Student: The target is UPF0225 protein FO059_15815 from Actinomycetota, possibly one domain of it: MDDQSPLDASAPCPCGFGPAYGECCGRFLGAAGGEPTAAPTAEKLMRSRYTAFVAGDAGHLLRTWHPDTRPRSLTLDPEVQWTRLTVLATTGGGLLEQTGTVEFVAQYRTRGPDGSLQRGRQHEHSRFVRVGGEWVYLDAEPSAS

The starting design is a 63-residue minibinder: LSARLENLIRRILERYGVRDPRDARIFELPYKVIIELRLSDGEIKYVYIEKNKPGQYYEYDPR

Computed backbone of the complex, before any changes:
């Protein structure tokens, strides 16, 4: 587990939405040391989950995962370095809705066996639902190519 | 298997202390890789990698 590099609250948020981390995903990850604020929309939850991968915060991922689909254990791979998130589309997921989806592309880099830098991308359509009034990640499917 | 997945599998074997390749069986499926690990205490564990979810893996939850 590699989660020793906390994000700088004044740096741009890794999710790319615009505000600094502390005013963006940091509110949902609990950057100020208090109880994390629940994300108000599916898109904001999805962005916070991306930022949790950047930060190595498996706890946030497990807390925001639907209990019926959540793995019992989750290990994050520190060799995957996330570089950019692009949200392509959303359906539902708003303040008054109970379900939603987010389509996104997350770009990353890894080190190959010879030490060379290799690039990749994840394209996902993620489903979200409310449990107890709070948005959680339900599941995803691979995108059609 | 891609180079990324092969590297991840190697790191998983190291994490679980599996040094002998005969103590690991790798099952490649269209969207996932399942690794069956025989540990030194005789326990069998299964580790899942979803091919379309880089940066993560998890243990199968036995019933």
């Amino acid at each position: 587990m590699d989660d020793q590099s906390p994000l700088d609250a004044s740096a741009p948020c890794p999710c790319g939405f615009g505000p600094a981390y502390g005013e963006c995903c940091g509110r949902f990850l609990g950057a100020a040391g208090g109880e994390p604020t629940a994300a108000p929309t599916a898109e904001k939850l999805m962005r916070s989950r991306y930022t949790a991968f950047v930060a190595g915060d498996a706890g946030h991922l497990l807390r925001t995962w639907h209990p019926d689909t959540r793995p019992r254990s989750l290990t994050l791979d520190p060799e995957v370095q996330w570089t950019r998130l692009t949200v392509l589309a959303t359906t539902g997921g708003g303040l008054l809705e109970q379900t939603g989806t987010v389509e996104f592309v997350a770009q990353y880099r890894t080190r190959g066996p010879d030490g060379s830098l290799q690039r990749g991308r994840q394209h996902e359509h993620s489903r979200f639902v409310r449990v107890g009034g709070e948005w959680v990640y339900l599941d995803a499917e691979p995108s059609a190519s | 298997l891609s180079a990324r997945l092969e590297n991840l599998i190697r790191r998983i074997l190291e994490r679980y202390g599996v040094r002998d390749p005969r103590d690991a069986r790798i099952f490649e499926l269209p969207y996932k890789v399942i690794i069956e690990l025989r540990l030194s205490d005789g326990e069998i564990k299964y580790v899942y990698i979803e091919k379309n979810k880089p940066g993560q893996y998890y243990e199968y939850d036995p019933r």

How does it sit?

Tutor: Structures and binding outcomes here are all computed, not measured. The binder's first helix lies against target Asp77, Glu79, Tyr108, Thr110 and Pro113. A binder loop, Asn52 to Asp61, reaches target Gln122, Glu124 and Trp82, then follows the target's Pro71 to Asp77 stretch, forming backbone hydrogen bonds.

Student: The first candidate puts glutamate in place of binder Ala3 and Lys53, and methionine in place of Gln56. Ala3 grazes target Gln118, Lys53 bonds to target Glu124 and Tyr137, and Gln56 touches target Phe53 and Leu74. Would it outcompete the starting design?

Tutor: No, plausibly it would lose. No reliable pose emerges. Glutamate at 53 may repel target Glu124, the lysine's salt-bridge partner.

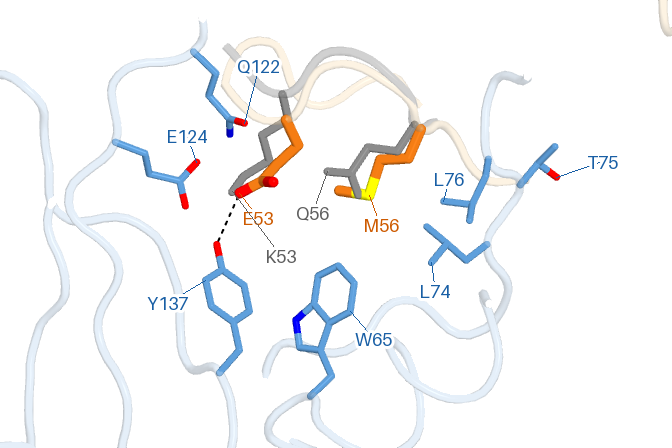
Methionine for Gln56 and glutamate for Lys53, with old side chains gray, new ones orange, and target residues, including Leu74 and Glu124, blue. Here and below, any dashes link polar atoms that lie close in one sampled model; the discussion ignores those that don't recur across predictions.

Student: Binder Leu8 rests against target Asp77, while Arg11 forms a salt bridge with that aspartate and touches target Glu79. Is a candidate with tyrosine and phenylalanine in their respective places predicted to bind better?

Tutor: No, predicted far worse, with no convincing placement. The lost charge pair or the added bulk could be responsible.

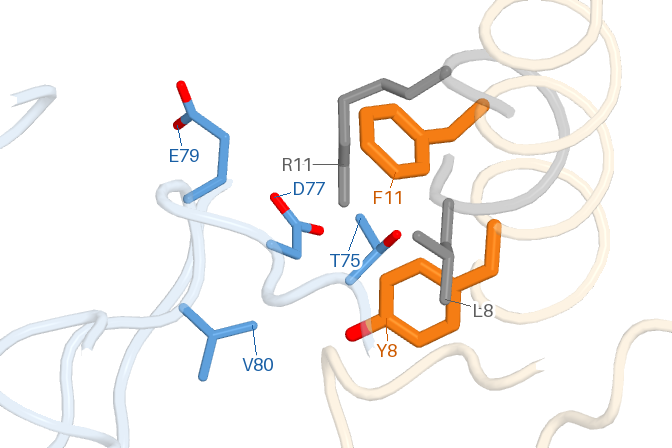
Phenylalanine for Arg11 and tyrosine for Leu8, with target Asp77 and Glu79.

Student: Binder Tyr57 lies against target Thr75, their backbones hydrogen-bonded. Does leucine in its place, with lysine in place of Leu8, make a weaker binder?

Tutor: Yes, predicted far weaker, and its position is uncertain. Leucine could keep the backbone bond, so I suspect disturbed side-chain packing at either site.

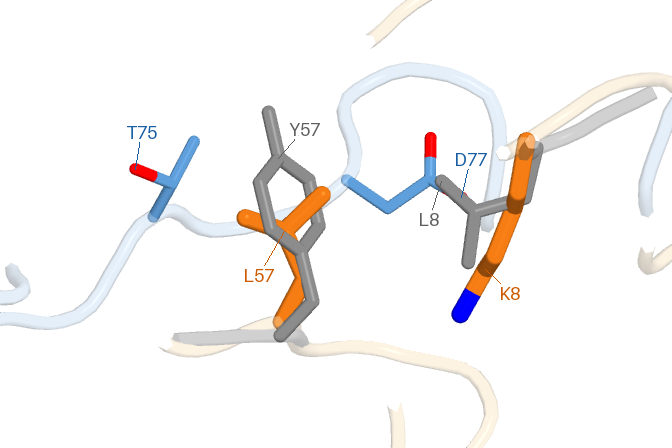
Leucine for Tyr57 and lysine for Leu8, with target Thr75 and Asp77.

Student: Take isoleucine in place of Leu8, alanine in place of Arg11, and methionine in place of Arg15, which brushes target Thr75. Is association disrupted?

Tutor: Yes, severely in the prediction, which finds no settled pose. Alanine cannot keep the salt bridge to target Asp77, one plausible cause.

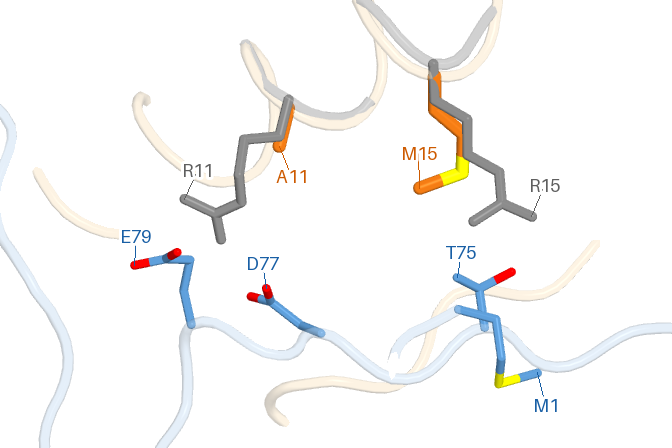
Alanine for Arg11 and methionine for Arg15, overlaid on the earlier pose, with target Thr75, Asp77 and Glu79.

Student: Binder Glu59 has a backbone hydrogen bond to target Ser73. Does tyrosine there, with isoleucine in place of Leu8, weaken or strengthen association?

Tutor: It is predicted to weaken it greatly, leaving no dependable pose. Isoleucine's branching may fit this helix poorly, though neither mutation is isolated.

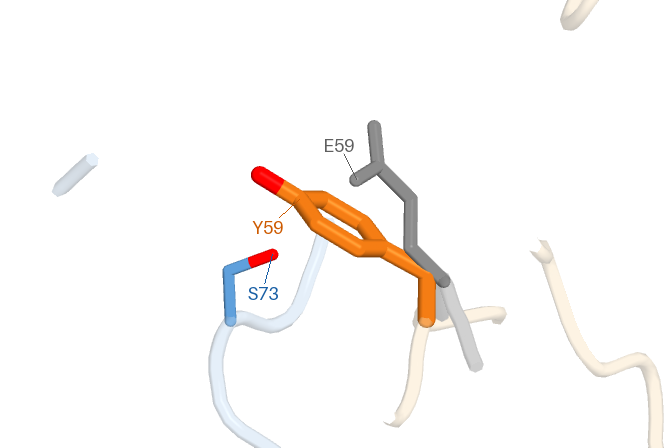
Tyrosine for Glu59, with target Ser73.

Student: What is the impact of leucine in place of Ala3 and serine in place of Asn7, which touches target Pro113?

Tutor: Predicted to be negligible. Leu3 now meets that proline, while Ser7 only skims target Arg111, Gly112 and Pro113, so gain and loss may cancel.

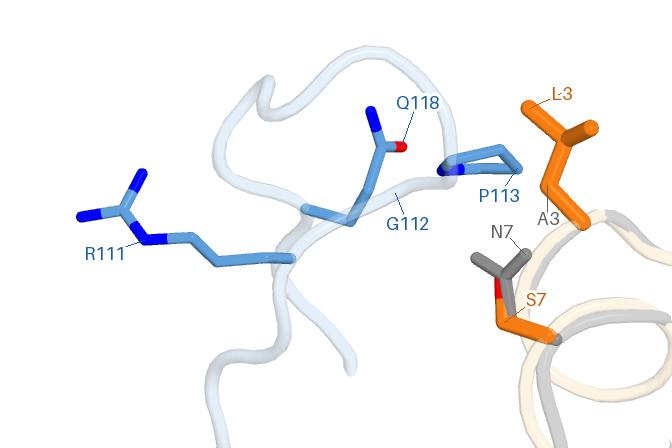
Serine for Asn7 and leucine for Ala3, with target Pro113 and Gln118.

Student: Consider aspartate in place of Ala3, alanine in place of Asn7, and methionine in place of Arg10, which has no lasting target contact. Would this outcompete the running best?

Tutor: Yes, it is predicted to, and becomes the running best. All three new residues touch target Pro113, as does binder Glu6. Asp3 hydrogen-bonds to target Gln118, and Ala7 meets target Gly112. Binder Tyr58 gains target Leu74, and binder Tyr60 replaces Asp61 in packing against target Arg72. Enclosing the nonpolar proline ring probably helps, but the mutations share the credit.

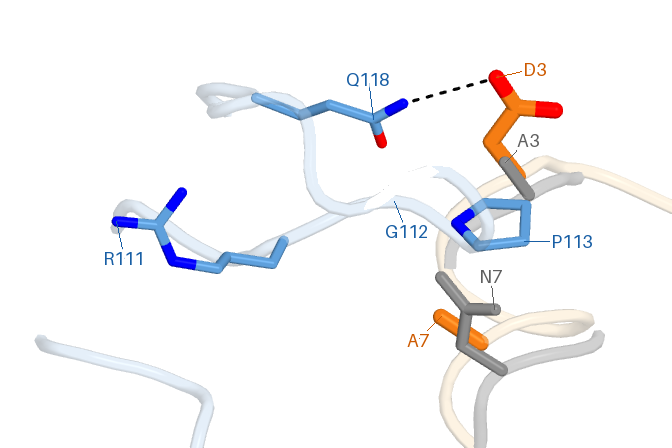
Alanine for Asn7 and aspartate for Ala3, with target Gly112, Pro113 and Gln118.

Student: Now alanine replaces that Asp3, with glutamate in place of Pro21 and lysine in place of Tyr48, both outside the interface. Is this predicted to bind better?

Tutor: No, predicted worse. Ala3 only grazes target Pro113 and Gln118, binder Glu6 and Met10 leave the proline, and binder Arg4 loses a hydrogen bond to target Tyr108. Asp3 may help seat the helix.

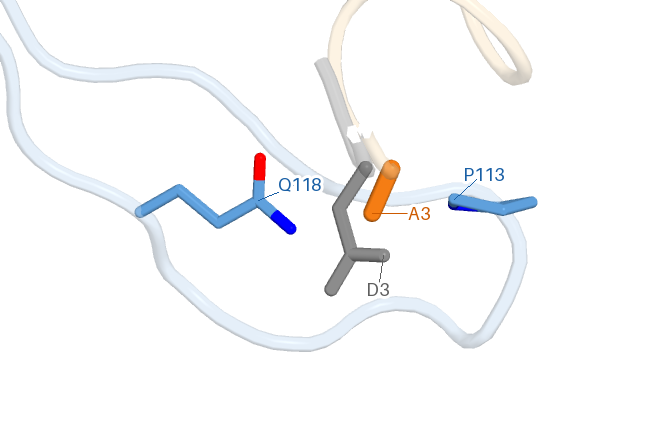
Alanine for Asp3, with target Pro113 and Gln118.

Student: Suppose asparagine replaces Leu8, glutamine replaces Glu59, and tryptophan replaces Pro62, which skims target Pro71. Is the binder weaker?

Tutor: Yes, predicted much weaker, with no trustworthy pose. Losing leucine's packing against target Asp77 may contribute, but Leu8 again changes alongside other residues.

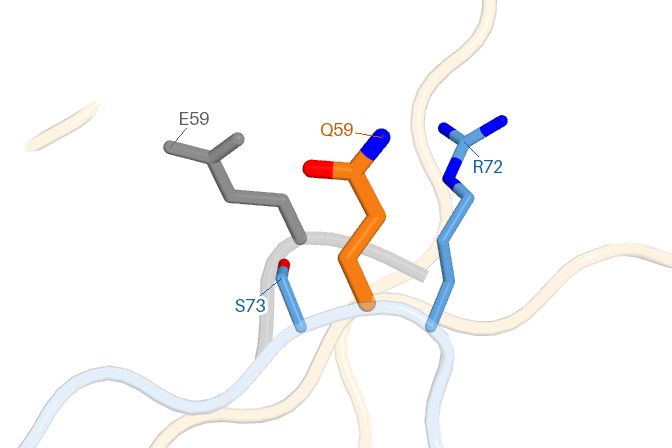
Glutamine for Glu59, with target Arg72 and Ser73.

Student: Binder Gly55 pairs backbones with target Asp77. Does asparagine there, with histidine in place of Tyr57 and tyrosine in place of Pro62, disrupt association?

Tutor: Yes, modelled association suffers badly, and the placement is unclear. The backbone pairing may need glycine's small size or flexibility.

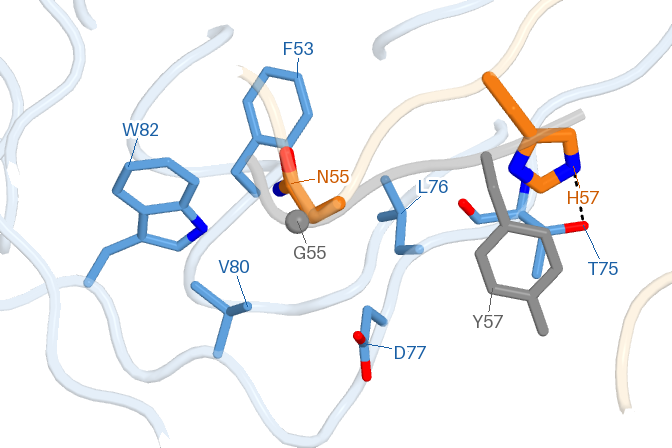
Asparagine for Gly55 and histidine for Tyr57, with target Thr75, Asp77 and Trp82.

Student: Binder Glu6 touches target Pro113, and Tyr60 touches target Arg72 and Ser73. Do tyrosine in place of Glu6, threonine in place of Tyr60 and lysine in place of Gly55 weaken or strengthen association?

Tutor: They are expected to weaken it sharply. Without a credible pose, crowding at position 55 is only a guess.

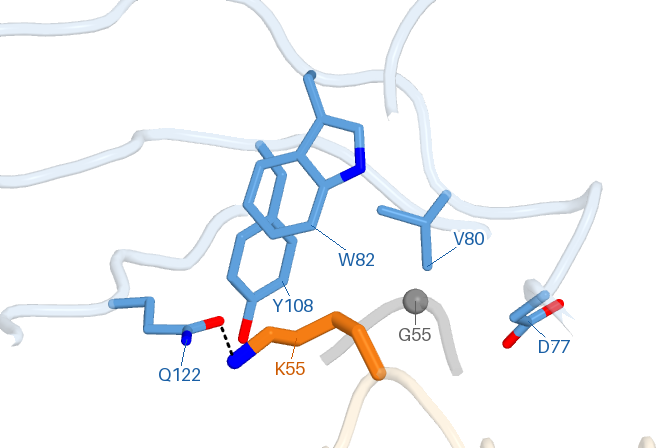
Lysine for Gly55, with target Asp77, Val80 and Trp82.

Student: Binder Pro54 nestles against target Trp82, Tyr108 and Gln122. What is the impact of phenylalanine in place of both Pro54 and Pro62, with valine in place of Gln56?

Tutor: Strongly negative in the prediction, with no clear placement. Proline probably shapes the loop and fits those aromatic rings where phenylalanine is too large.

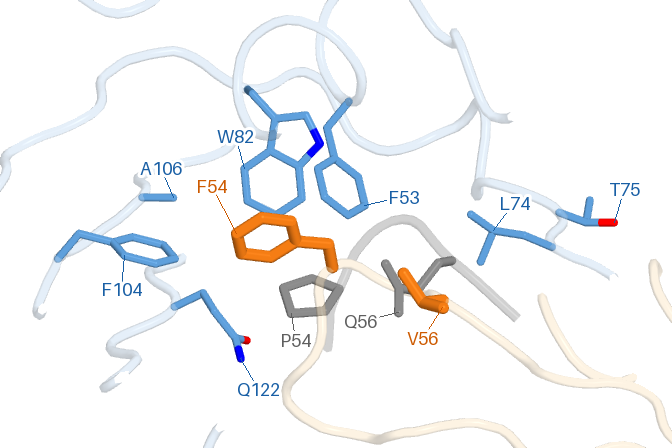
Phenylalanine for Pro54 and valine for Gln56, with target Phe53, Leu74 and Trp82.

Student: Binder Arg4 hydrogen-bonds to target Tyr108 and lies against it and target Thr110, while binder Arg63 brushes target Asp68 and Thr69. Would tyrosine in place of Arg4 and glutamine in place of Arg63 outcompete the running best?

Tutor: Yes, plausibly, and both carry forward. Tyr4 rests on target Val80, while Gln63 makes no lasting contact. An aromatic ring against nonpolar valine may explain the predicted gain, though it is not isolated.

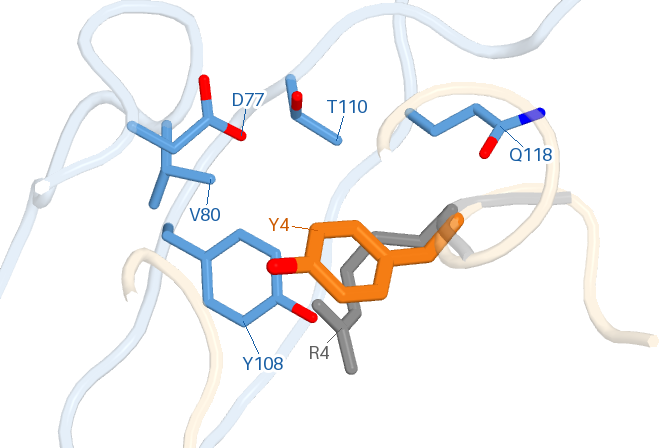
Tyrosine for Arg4, with target Val80, Tyr108 and Thr110.

Student: Is tryptophan in place of Asp3, the partner of target Gln118, with leucine in place of both Pro54 and Gly55, predicted to bind better?

Tutor: No, predicted far worse, and the pose is unresolved. Larger side chains may crowd the loop near target Trp82 or unseat the helix.

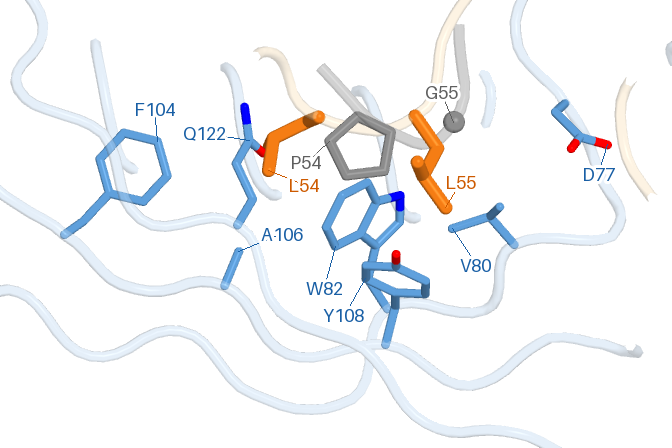
Leucines for Pro54 and Gly55, overlaid on the earlier pose, with target Asp77, Trp82 and Tyr108.

Student: Does alanine in place of Asp3, with aspartate in place of Arg15 beside target Thr75, make a weaker binder?

Tutor: Yes, predicted far weaker. The bond to target Gln118 disappears, and binder Glu6 and Met10 again leave target Pro113, although binder Asp61 gains a salt bridge to target Arg72. The drop exceeds that of the earlier return to alanine, perhaps because Asp15 adds negative charge near an acidic target loop.

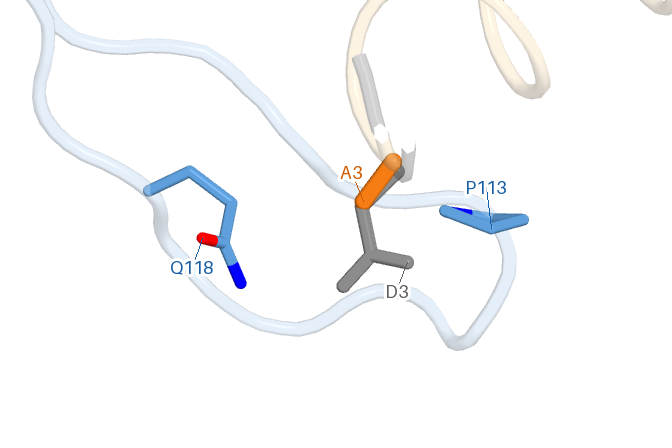
Alanine for Asp3, with target Pro113 and Gln118.

Student: Binder Leu13 has no steady partner, Asn52 has a backbone hydrogen bond to target Gln122, and Tyr58 touches target Pro71 and Leu74. Do alanine, serine and phenylalanine in their respective places disrupt association?

Tutor: No, predicted association improves, making this the running best. The contacts stay the same, so they do not explain the gain.

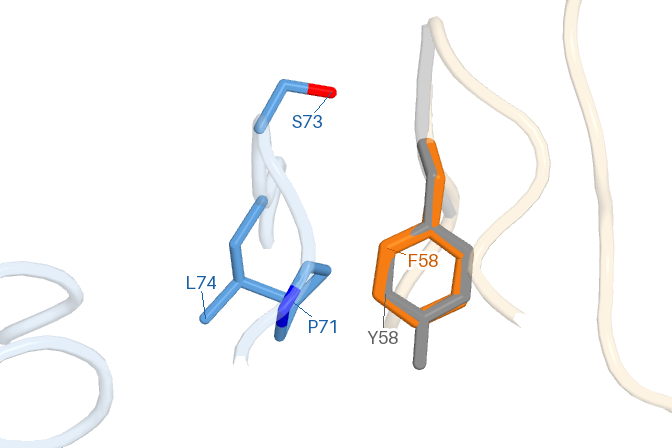
Phenylalanine for Tyr58, with target Pro71, Ser73 and Leu74.

Student: Binder Ala24, Tyr31 and Tyr46 lack persistent target contacts. Do valine, lysine and tryptophan in their respective places weaken or strengthen association?

Tutor: They are predicted to weaken it. None engages the target. Binder Arg15 gains packing on target Thr75, but Met10 leaves target Pro113, and Tyr60 leaves target Arg72 and Ser73. An indirect shift in the fold is possible.

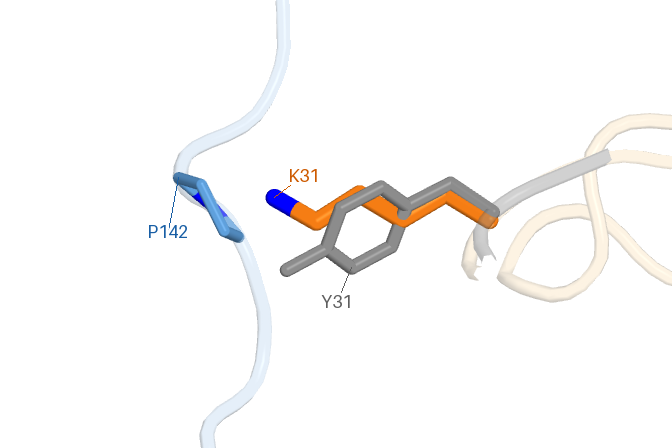
Lysine for Tyr31, with target Pro142.

Student: Which design is best overall?

Tutor: The one carrying Asp3, Tyr4, Ala7, Met10, Ala13, Ser52, Phe58 and Gln63, predicted to bind far better than the start, with a confidently modelled interface: LSDYLEALIMRIAERYGVRDPRDARIFELPYKVIIELRLSDGEIKYVYIEKSKPGQYFEYDPQ

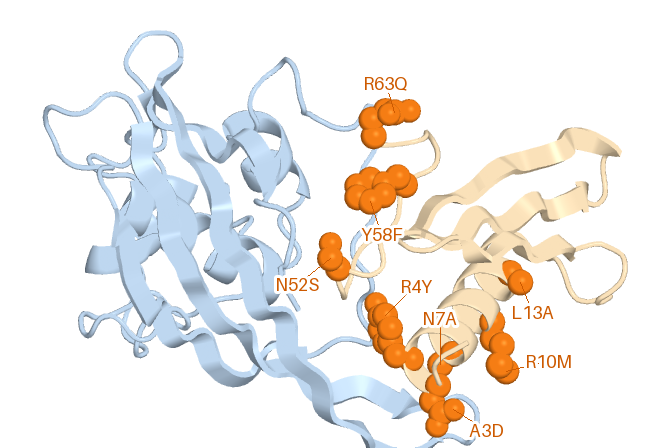
The final complex, with the target pale blue, the binder pale orange, and side chains that differ from the start as orange spheres.

Student: What does this target want from a binder?

Tutor: The predictions favor a helix enclosing target Pro113 with Asp3, Glu6, small Ala7 and nonpolar Met10, the aspartate also hydrogen-bonding to target Gln118. They favor keeping Leu8 and positive Arg11 against target Asp77. Tyrosine suits position 4, though it is not among the final design's steady contacts.

In the binder's loop, they favor positive Lys53 by target Glu124, compact Pro54 by target Trp82, Gln56 against target Phe53, and aromatic residues at 57, 58 and 60, with backbone hydrogen bonds at 52, 55, 57 and 59. They disfavor enlarging Pro54 or Gly55, replacing Leu8 or Glu59, and removing the charges at 3, 11 or 53. Because the mutations come in groups, each single-position preference remains an inference.